The target is a Glycomyces protein annotated as a cAMP-binding domain of the kind found in CRP and protein kinase regulatory subunits.

Target sequence: MDRYTSAENLLTDEERESLLPLSHPVTYPGGSVLVREGDSSTFVLYLRSGHIKAETSNPRAIVYIYSPGKIVGELAAITSARRTADLVALNGVEADLIPGDVWLDFLLKNRRATLAMFEHLANRIVSKDLSRPESVTSTEHKIAKGLLRLVAAGMGKPVEDGLRISGVTQRDIGSLSGLSRESAAVVLRMLRESNTVSTGRGHLTIHDLGAIEKLAQRNGPAPLAR

Starting nanobody (VHH): QVQLVESGGGLVQAGGSLRLSCAASGYTSSISVMGWFRQAPGKEREGVAAMTSSTGIPLYADSVKGRFTISRDKGKNTVYLQMDSLKPEDTATYYCAAYLSGGGELPGWHWGQGTQVTVSS

Here is the predicted structure of the unmutated complex.
Amino acid sequence: MDRYTSAENLLTDEERESLLPLSHPVTYPGGSVLVREGDSSTFVLYLRSGHIKAETSNPRAIVYIYSPGKIVGELAAITSARRTADLVALNGVEADLIPGDVWLDFLLKNRRATLAMFEHLANRIVSKDLSRPESVTSTEHKIAKGLLRLVAAGMGKPVEDGLRISGVTQRDIGSLSGLSRESAAVVLRMLRESNTVSTGRGHLTIHDLGAIEKLAQRNGPAPLAR
Amino acid sequence: QVQLVESGGGLVQAGGSLRLSCAASGYTSSISVMGWFRQAPGKEREGVAAMTSSTGIPLYADSVKGRFTISRDKGKNTVYLQMDSLKPEDTATYYCAAYLSGGGELPGWHWGQGTQVTVSS
């Protein structure tokens, strides 16, 4: 289920225009930490380009990946609570920073945008429930689901030998897949040996998406690794 | 043998629109991704947009996000590229591509003949 990662922009052009004078353009190189879990900041970012991961530290898990056209950091702005995750740029990010009080006031005055934000958050909840593992799952299955989440976020760029995902480490893939570093490394090695994926500095290329999809859709598949 | 047939190219003024289509047939392998690459004279072929076949996820190059939209028909063997707000730098030969695996065809991208898109200033 991938409705929360659709390409559709959260804001209309008119809404974007109304916020622009109250926003501050910012850029971040890949790897930049924008906020840390526990911070008291409440600003949000309208993501113009690039991808941002939301990652908890205990346990370490990537809980969401933001795509262009989305509002980033919305939970702290809405709840006035501390940040619940680190926000880290996965690649080069261009965004508009909107102070939290400006964002909240905008939502209170714009019924369409408020409903869009509510639907966004509701879709995140629905997608999490449908993605939750309920029984024994192989490490192969978990890695495949993690890779498909990156593709669903729009991170796979078509290249001559497949779909290339940049700005993601093997550690990130493990964290996204709910696996230890060691288990993720074993599965990724086996996928490399079968030419299903390849890895390079700062990127992974999926050569055979169909094979990844089969691994992610199998109910209790036999593990590839011993 | 897989056949990828493009249509919809042409000459258009900057700021204009074109819609490309591509139909895939004659394959025995599964198609996991269909999409579009382009090649301008003297440049390397680059990916433009692609769509995953089973889940319909659109994937775009950064240079075309917000301007181009990939879609498909209900049969999933035809993909379309709606190109809006065209710029002279979009001038290229556009190739339909399909990533095949699991059958008689070699794994990898398979290509159409290409259709020319020319954007005049």
């Amino acid at each position: 289920m991938d409705r929360y990662t659709s390409a559709e922009n959260l804001l209309t052009d008119e809404e974007r225009e109304s916020l622009l004078p109250l926003s501050h353009p910012v850029t971040y190189p890949g790897g930049s930490v924008l906020v840390r879990e526990g911070d008291s900041s409440t600003f949000v970012l309208y993501l113009r380009s690039g991808h941002i991961k939301a990652e908890t530290s205990n346990p370490r898990a990537i809980v969401y990946i933001y795509s262009p056209g989305k509002i980033v950091g919305e939970l702290a702005a809405i709840t006035s609570a501390r940040r619940t995750a680190d926000l880290v740029a996965l690649n080069g990010v261009e965004a508009d920073l909107i102070p939290g009080d400006v964002w909240l006031d905008f939502l209170l005055k714009n019924r369409r945008a408020t409903l869009a934000m509510f639907e966004h958050l509701a879709n995140r909840i629905v997608s999490k429930d449908l993605s939750r593992p309920e029984s024994v799952t192989s490490t192969e299955h978990k890695i495949a689901k993690g890779l498909l989440r990156l593709v669903a976020a729009g991170m796979g760029k078509p290249v001559e030998d497949g779909l290339r995902i940049s700005g993601v480490t093997q550690r990130d893939i493990g964290s996204l897949s709910g696996l230890s570093r060691e288990s993720a490394a074993v599965v990724l090695r086996m996928l490399r040996e079968s030419n299903t994926v390849s890895t390079g500095r700062g990127h992974l290329t999926i050569h055979d998406l169909g094979a990844i999809e089969k691994l992610a859709q199998r109910n209790g598949p036999a593990p590839l690794a011993r | 043998q897989v056949q990828l047939v493009e249509s919809g190219g042409g000459l258009v003024q900057a700021g204009g629109s074109l819609r490309l289509s591509c139909a895939a047939s004659g394959y025995t392998s599964s198609i996991s991704v269909m999409g579009w690459f382009r090649q301008a004279p003297g440049k390397e072929r680059e990916g433009v947009a692609a769509m995953t076949s089973s889940t319909g996820i659109p994937l775009y190059a950064d240079s075309v996000k917000g301007r181009f939209t990939i879609s498909r028909d209900k049969g999933k063997n035809t993909v379309y590229l709606q190109m809006d707000s065209l710029k002279p730098e979009d001038t290229a030969t556009y190739y339909c591509a399909a990533y095949l695996s699991g059958g008689g065809e070699l794994p990898g991208w398979h290509w159409g003949q290409g259709t020319q898109v020319t954007v005049s200033s």

The site comprises the target's V151–L163 stretch, mostly loop, and its I206–E213 stretch, which runs from strand to helix. The nanobody meets it with all three CDRs and with framework residues, including R45 and D62, which form salt bridges to target E160 and K157. Numbering is sequential along each chain, not an antibody scheme.

All structures and binding changes here are computed predictions, not observations.

## Step 1: S32Y+P58S+L59P

CDR1's S32 rests against target L209. In CDR2, P58 grazes target A7, while L59 lies against target G154, G156 and L163. The edits leave a much weaker predicted binder and are dropped. No reliable pose emerges. Proline at 59 could distort the backbone and remove nonpolar contact, but no edit is tested alone.

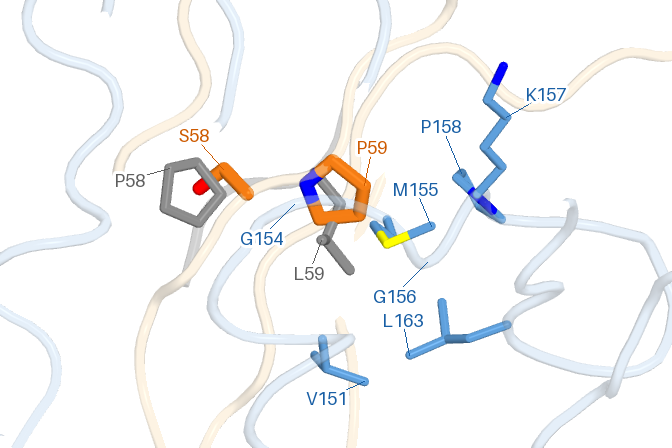
L59P and P58S on the earlier pose, near target G154, G156 and L163, with old side chains gray, new ones orange and target residues blue. Each close-up shows one of several predicted models, with close polar atoms joined by dashes; only those that persist from model to model count as bonds in the text.

## Step 2: S54L+I57R+L59K

Within CDR2, S54 hydrogen-bonds to target E213, I57 touches target A152, and L59 covers target G154, G156 and L163. The variant is predicted to bind far less tightly than the best design so far and is discarded. Its placement is uncertain; putting charges against a largely nonpolar patch is a plausible cost.

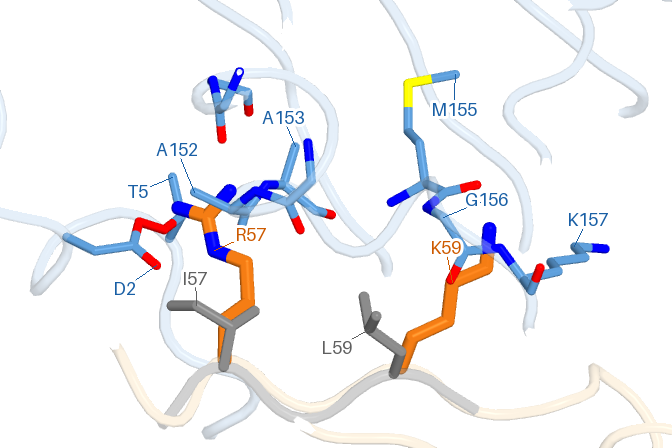
L59K and I57R on the earlier pose, near target V151, A152 and G156.

## Step 3: S54L+I57L+S101V

S54 and I57 again start on target E213 and A152, and CDR3's S101 skims target D208. The model predicts severely impaired binding, so none is kept. Without a dependable pose, I can only suggest that greasy side chains suit those acidic neighbors poorly.

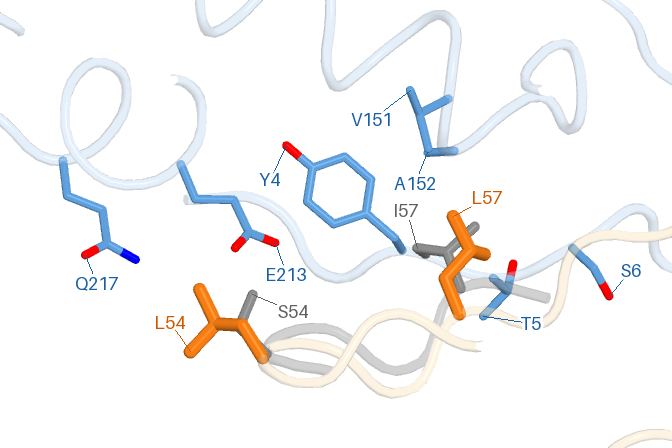
I57L and S54L near target A152 and E213.

## Step 4: S30G

S30, in CDR1, has no lasting target contact. Versus the best design so far, this variant is the stronger predicted binder, and it carries forward. G30 makes no steady contact either, but binder S101 now settles against target D208. Glycine may let the loops adjust, an indirect effect at most.

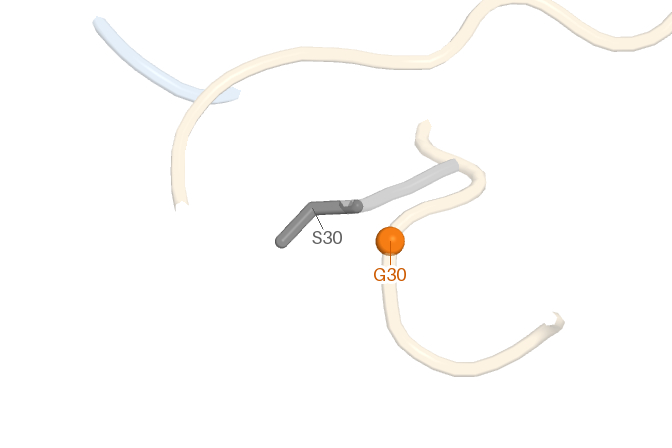
S30G, with no target residue near enough to draw.

## Step 5: S53T+Y99F+L106R

CDR3's Y99 lies against target G162 and H207 and hydrogen-bonds to the H207 backbone. S53 (CDR2) and L106 (CDR3) have no steady partners. The edits leave a weaker predicted binder and are set aside.

The pose shifts, with F99 touching target G162 and L209 and the other edited residues still unengaged. Binder W109 gains contacts with target G162 and L163, but CDR2 loses its hold on target L163, L209 and E213, which may outweigh that.

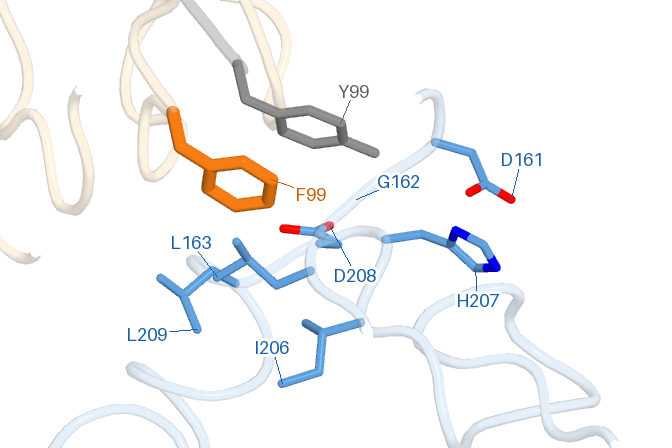
Y99F near target G162, H207 and L209.

## Step 6: Y99F

This edit alone removes the hydroxyl from Y99, the residue bonded to target H207. The complex is predicted to bind less tightly, so tyrosine stays. F99 touches only target G162, and binder V33, T52 and S101 lose target L163, L209 and D208, respectively. In this setting, the hydroxyl seems to help seat the surrounding interface.

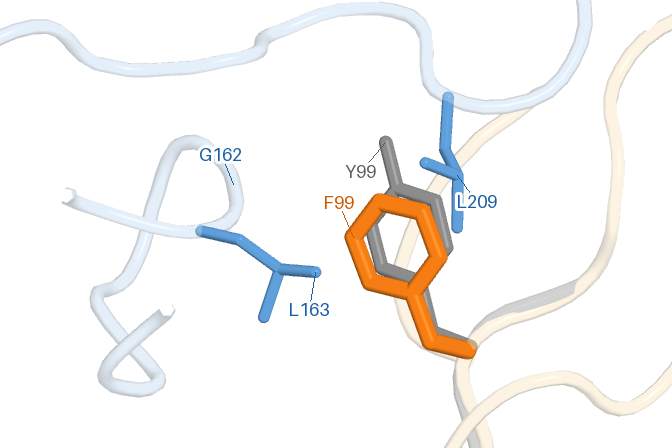
Y99F near target G162, L163 and L209, with the old binder laid onto the new pose.

## Step 7: A50I+I57L+G102L

In CDR2, A50 sits on target P158 and I57 on target A152; CDR3's G102 brushes target D208 and K214. Modelled binding is badly impaired, and the edits are dropped. No trustworthy pose results. Extra bulk at 50 or 102 could crowd the interface, though I57L may also contribute.

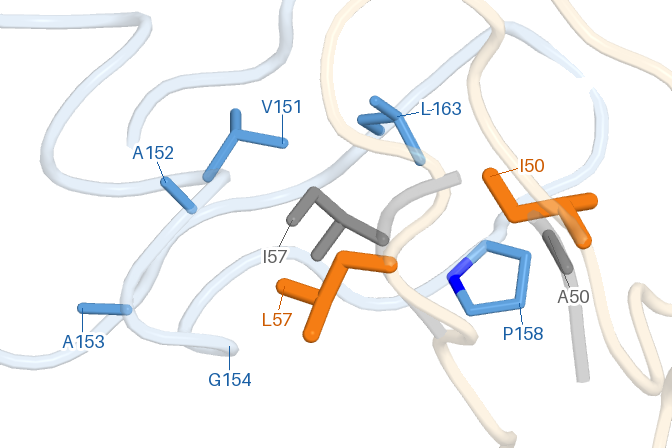
I57L and A50I near target A152 and P158.

## Step 8: L106R

L106 sits in CDR3 without a steady target contact. The variant is predicted to be much weaker than the best design so far and is discarded. It has no reliable pose, and contacts don't explain why. Leucine might support the loop's shape, although step 5 included this edit with a smaller penalty.

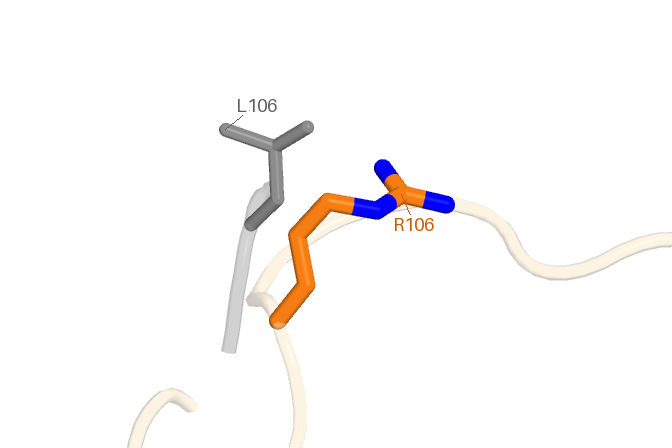
L106R, with no target residue in drawing range.

## Step 9: S32T+S53T

S32 now only grazes target L209 and G210, and S53 has no regular partner. The pair leaves a stronger predicted binder and is kept. T32 rests properly against target L209, while T53 remains unengaged. Threonine's extra methyl plausibly suits the leucine, but the edits aren't separated.

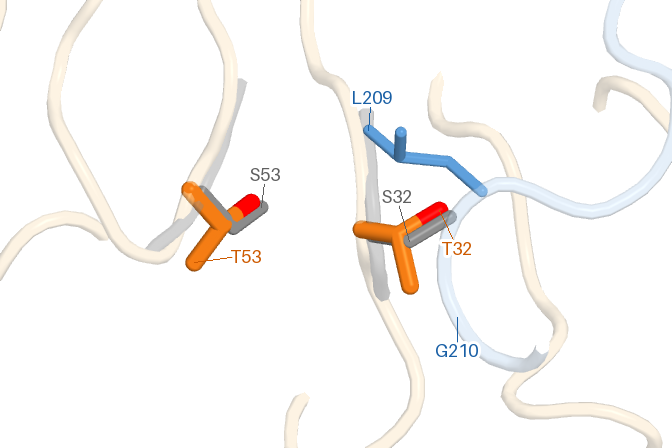
S32T and S53T, with target L209 and G210.

## Step 10: V33A+Y99F+E105G

CDR1's V33 touches target L163. Y99 contacts target D161, G162 and H207, retaining its bond to the H207 backbone, and CDR3's E105 has no steady contact. The complex is predicted to bind more tightly than the best design so far, so all three carry forward.

A33 and G105 make no lasting contacts, but F99 now nestles among target G162, L163, H207 and L209. Binder W109 trades target E160 for a hydrogen bond to the G162 backbone, and the G102 backbone replaces S101 in bonding to target D208. Since Y99F alone hurt earlier, context matters: perhaps trimming V33 lets the ring reach target L163.

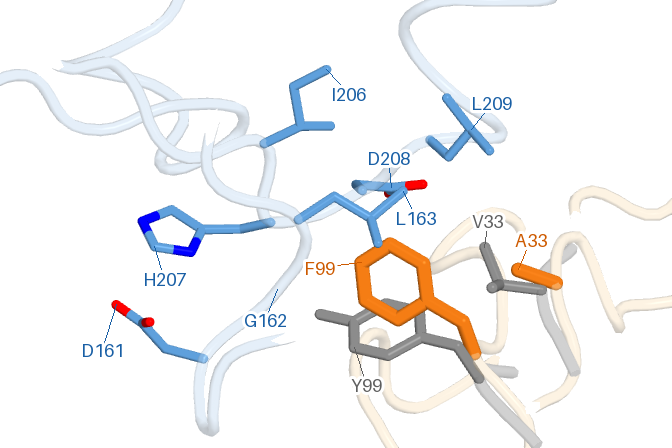
Y99F and V33A near target G162, L163, H207 and L209.

## Step 11: S54G

S54 supplies CDR2's hydrogen bond to target E213. The model predicts essentially unaltered binding, and serine stays. G54 has no steady contact, suggesting the bond adds little, perhaps because water can replace it.

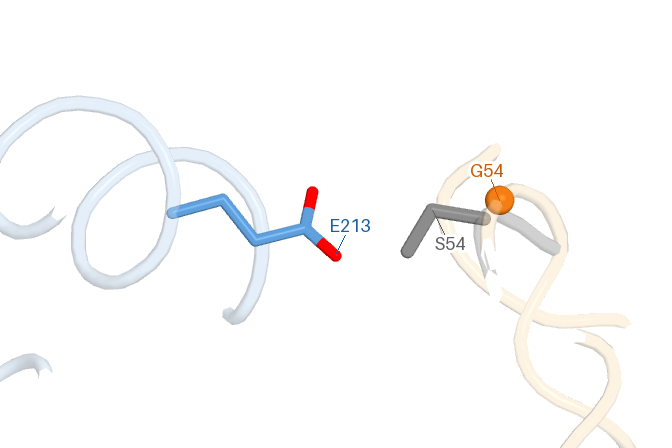
S54G beside target E213.

## Step 12: A50S+L59R+F99Y

A50 touches target P158, L59 spans target V151, G154, G156 and L163, and F99 sits by target G162, L163, H207 and L209. Against the best design so far, this is a far weaker predicted binder and is dropped. The pose is unresolved. Each edit adds polarity at a mostly nonpolar contact, so any could be responsible.

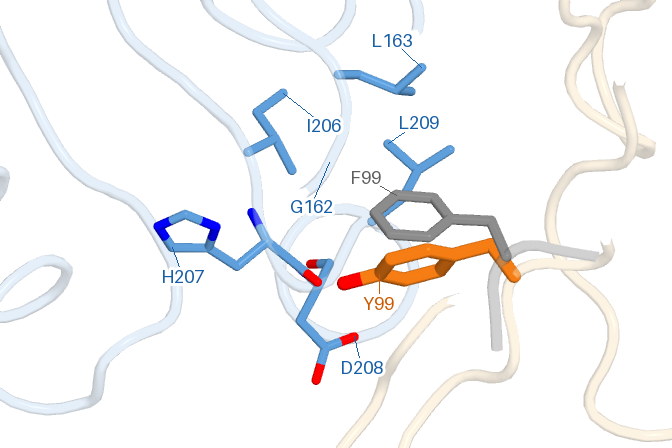
F99Y on the earlier pose, near target L163, H207 and L209.

## Step 13: T52I

T52, in CDR2, lightly touches target V151 and L209. The edit leaves a roughly equal predicted binder and isn't adopted. I52 makes fuller contact with both, but binder L59 loses target L163, so gain and loss may cancel.

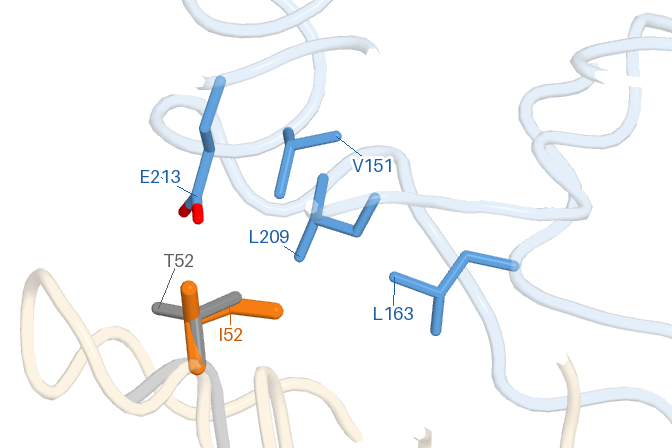
T52I near target V151, L163 and L209.

## Step 14: G102H+P107L+W109N

In CDR3, G102's backbone bonds to target D208, and P107 leans on the same residue. W109 covers target P158, G162 and L163 and hydrogen-bonds to the V159 and G162 backbones. The variant is predicted to bind far less tightly and is discarded.

The pose shifts: H102 only skims target D208, L107 disengages, and N109 bonds to the target's E160 backbone. Despite small gains elsewhere, binder D62 loses its salt bridge and F99 loses target L163 and H207. Removing the broad tryptophan ring is a likely contributor.

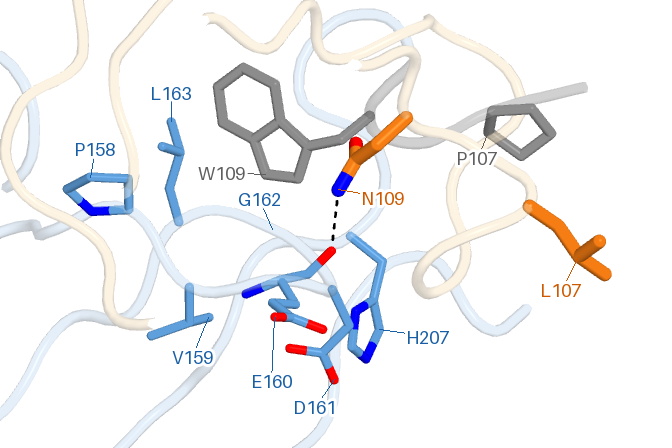
W109N and P107L near target P158–L163 and H207.

## Step 15: L59F+F99Q+G108T

L59 and F99 both contact target L163, within the patches described in step 12, and CDR3's G108 grazes target H207. Modelled binding is strongly impaired, so these are dropped.

In a shifted pose, F59 exchanges target G154 for L209, T108 meets target H207, and Q99 hydrogen-bonds to the target's H207 and L209 backbones. Binder W109 loses target P158 and its G162 bond. The new polar contacts apparently fail to replace the aromatic packing.

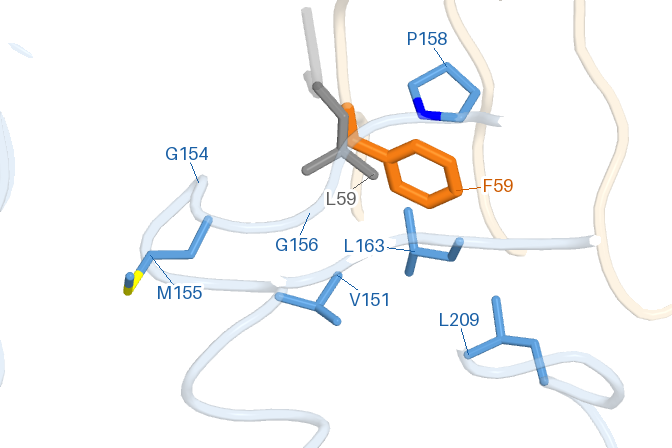
L59F near target V151, G156, L163 and L209.

## Step 16: S54W+F99N+G108R

S54 bonds to target E213, F99 lies between target L163 and L209, and G108 brushes target H207. Versus the best design so far, this is a much weaker predicted binder and is not kept.

W54 reaches target L148, but N99 and R108 make only glancing contacts. Binder G102 loses its bond to target D208, and W109 leaves target P158. Again, losing the ring at 99 is a reasonable but unisolated suspect.

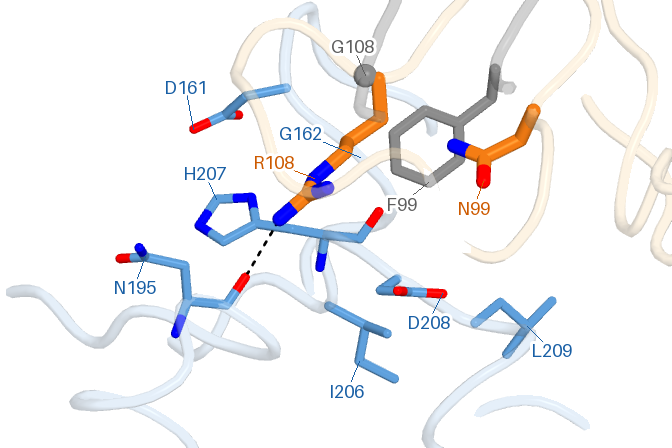
F99N and G108R near target G162, N195, H207 and L209.

## The resulting design

The overall best comes from step 10 and carries S30G+S32T+V33A+S53T+Y99F+E105G. It is predicted to bind far better than the start, with a confidently modelled interface.

Final sequence: QVQLVESGGGLVQAGGSLRLSCAASGYTSGITAMGWFRQAPGKEREGVAAMTTSTGIPLYADSVKGRFTISRDKGKNTVYLQMDSLKPEDTATYYCAAFLSGGGGLPGWHWGQGTQVTVSS

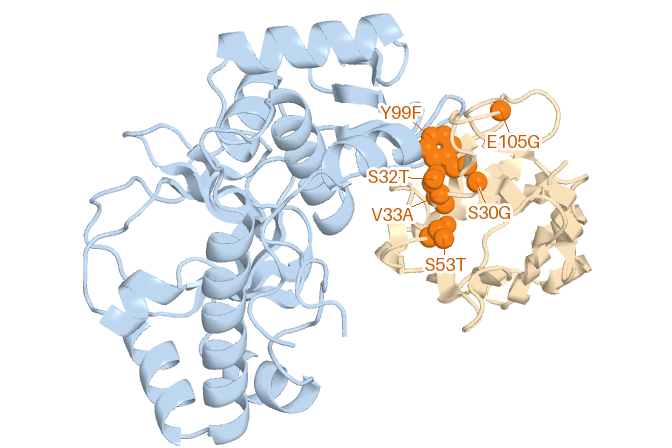
The final complex, target pale blue and binder pale orange, with side chains changed from the start as orange spheres.

The predictions favor nonpolar cover for target P158, L163 and L209, with hydrogen bonds to the nearby backbone. On the binder, that means tryptophan at 109, aliphatic residues at 57 and 59, a small residue at 50 and threonine at 32. Phenylalanine at 99 is favored in the company of A33 and G105; the earlier setting prefers tyrosine. Framework F37 contacts target P158 and V159, R45 and D62 pair with target E160 and K157, and CDR3's G102 and P107 hold target D208. The framework contacts are never edited, so their value is untested.

Binder positions 52 and 54 tolerate isoleucine and glycine, respectively, without predicted gain. The predictions disfavor arginine at 106 and, with less certainty because the edits come in groups, charge or proline at 59, polar amides at 99 or 109, and bulk at 50, 54 or 102.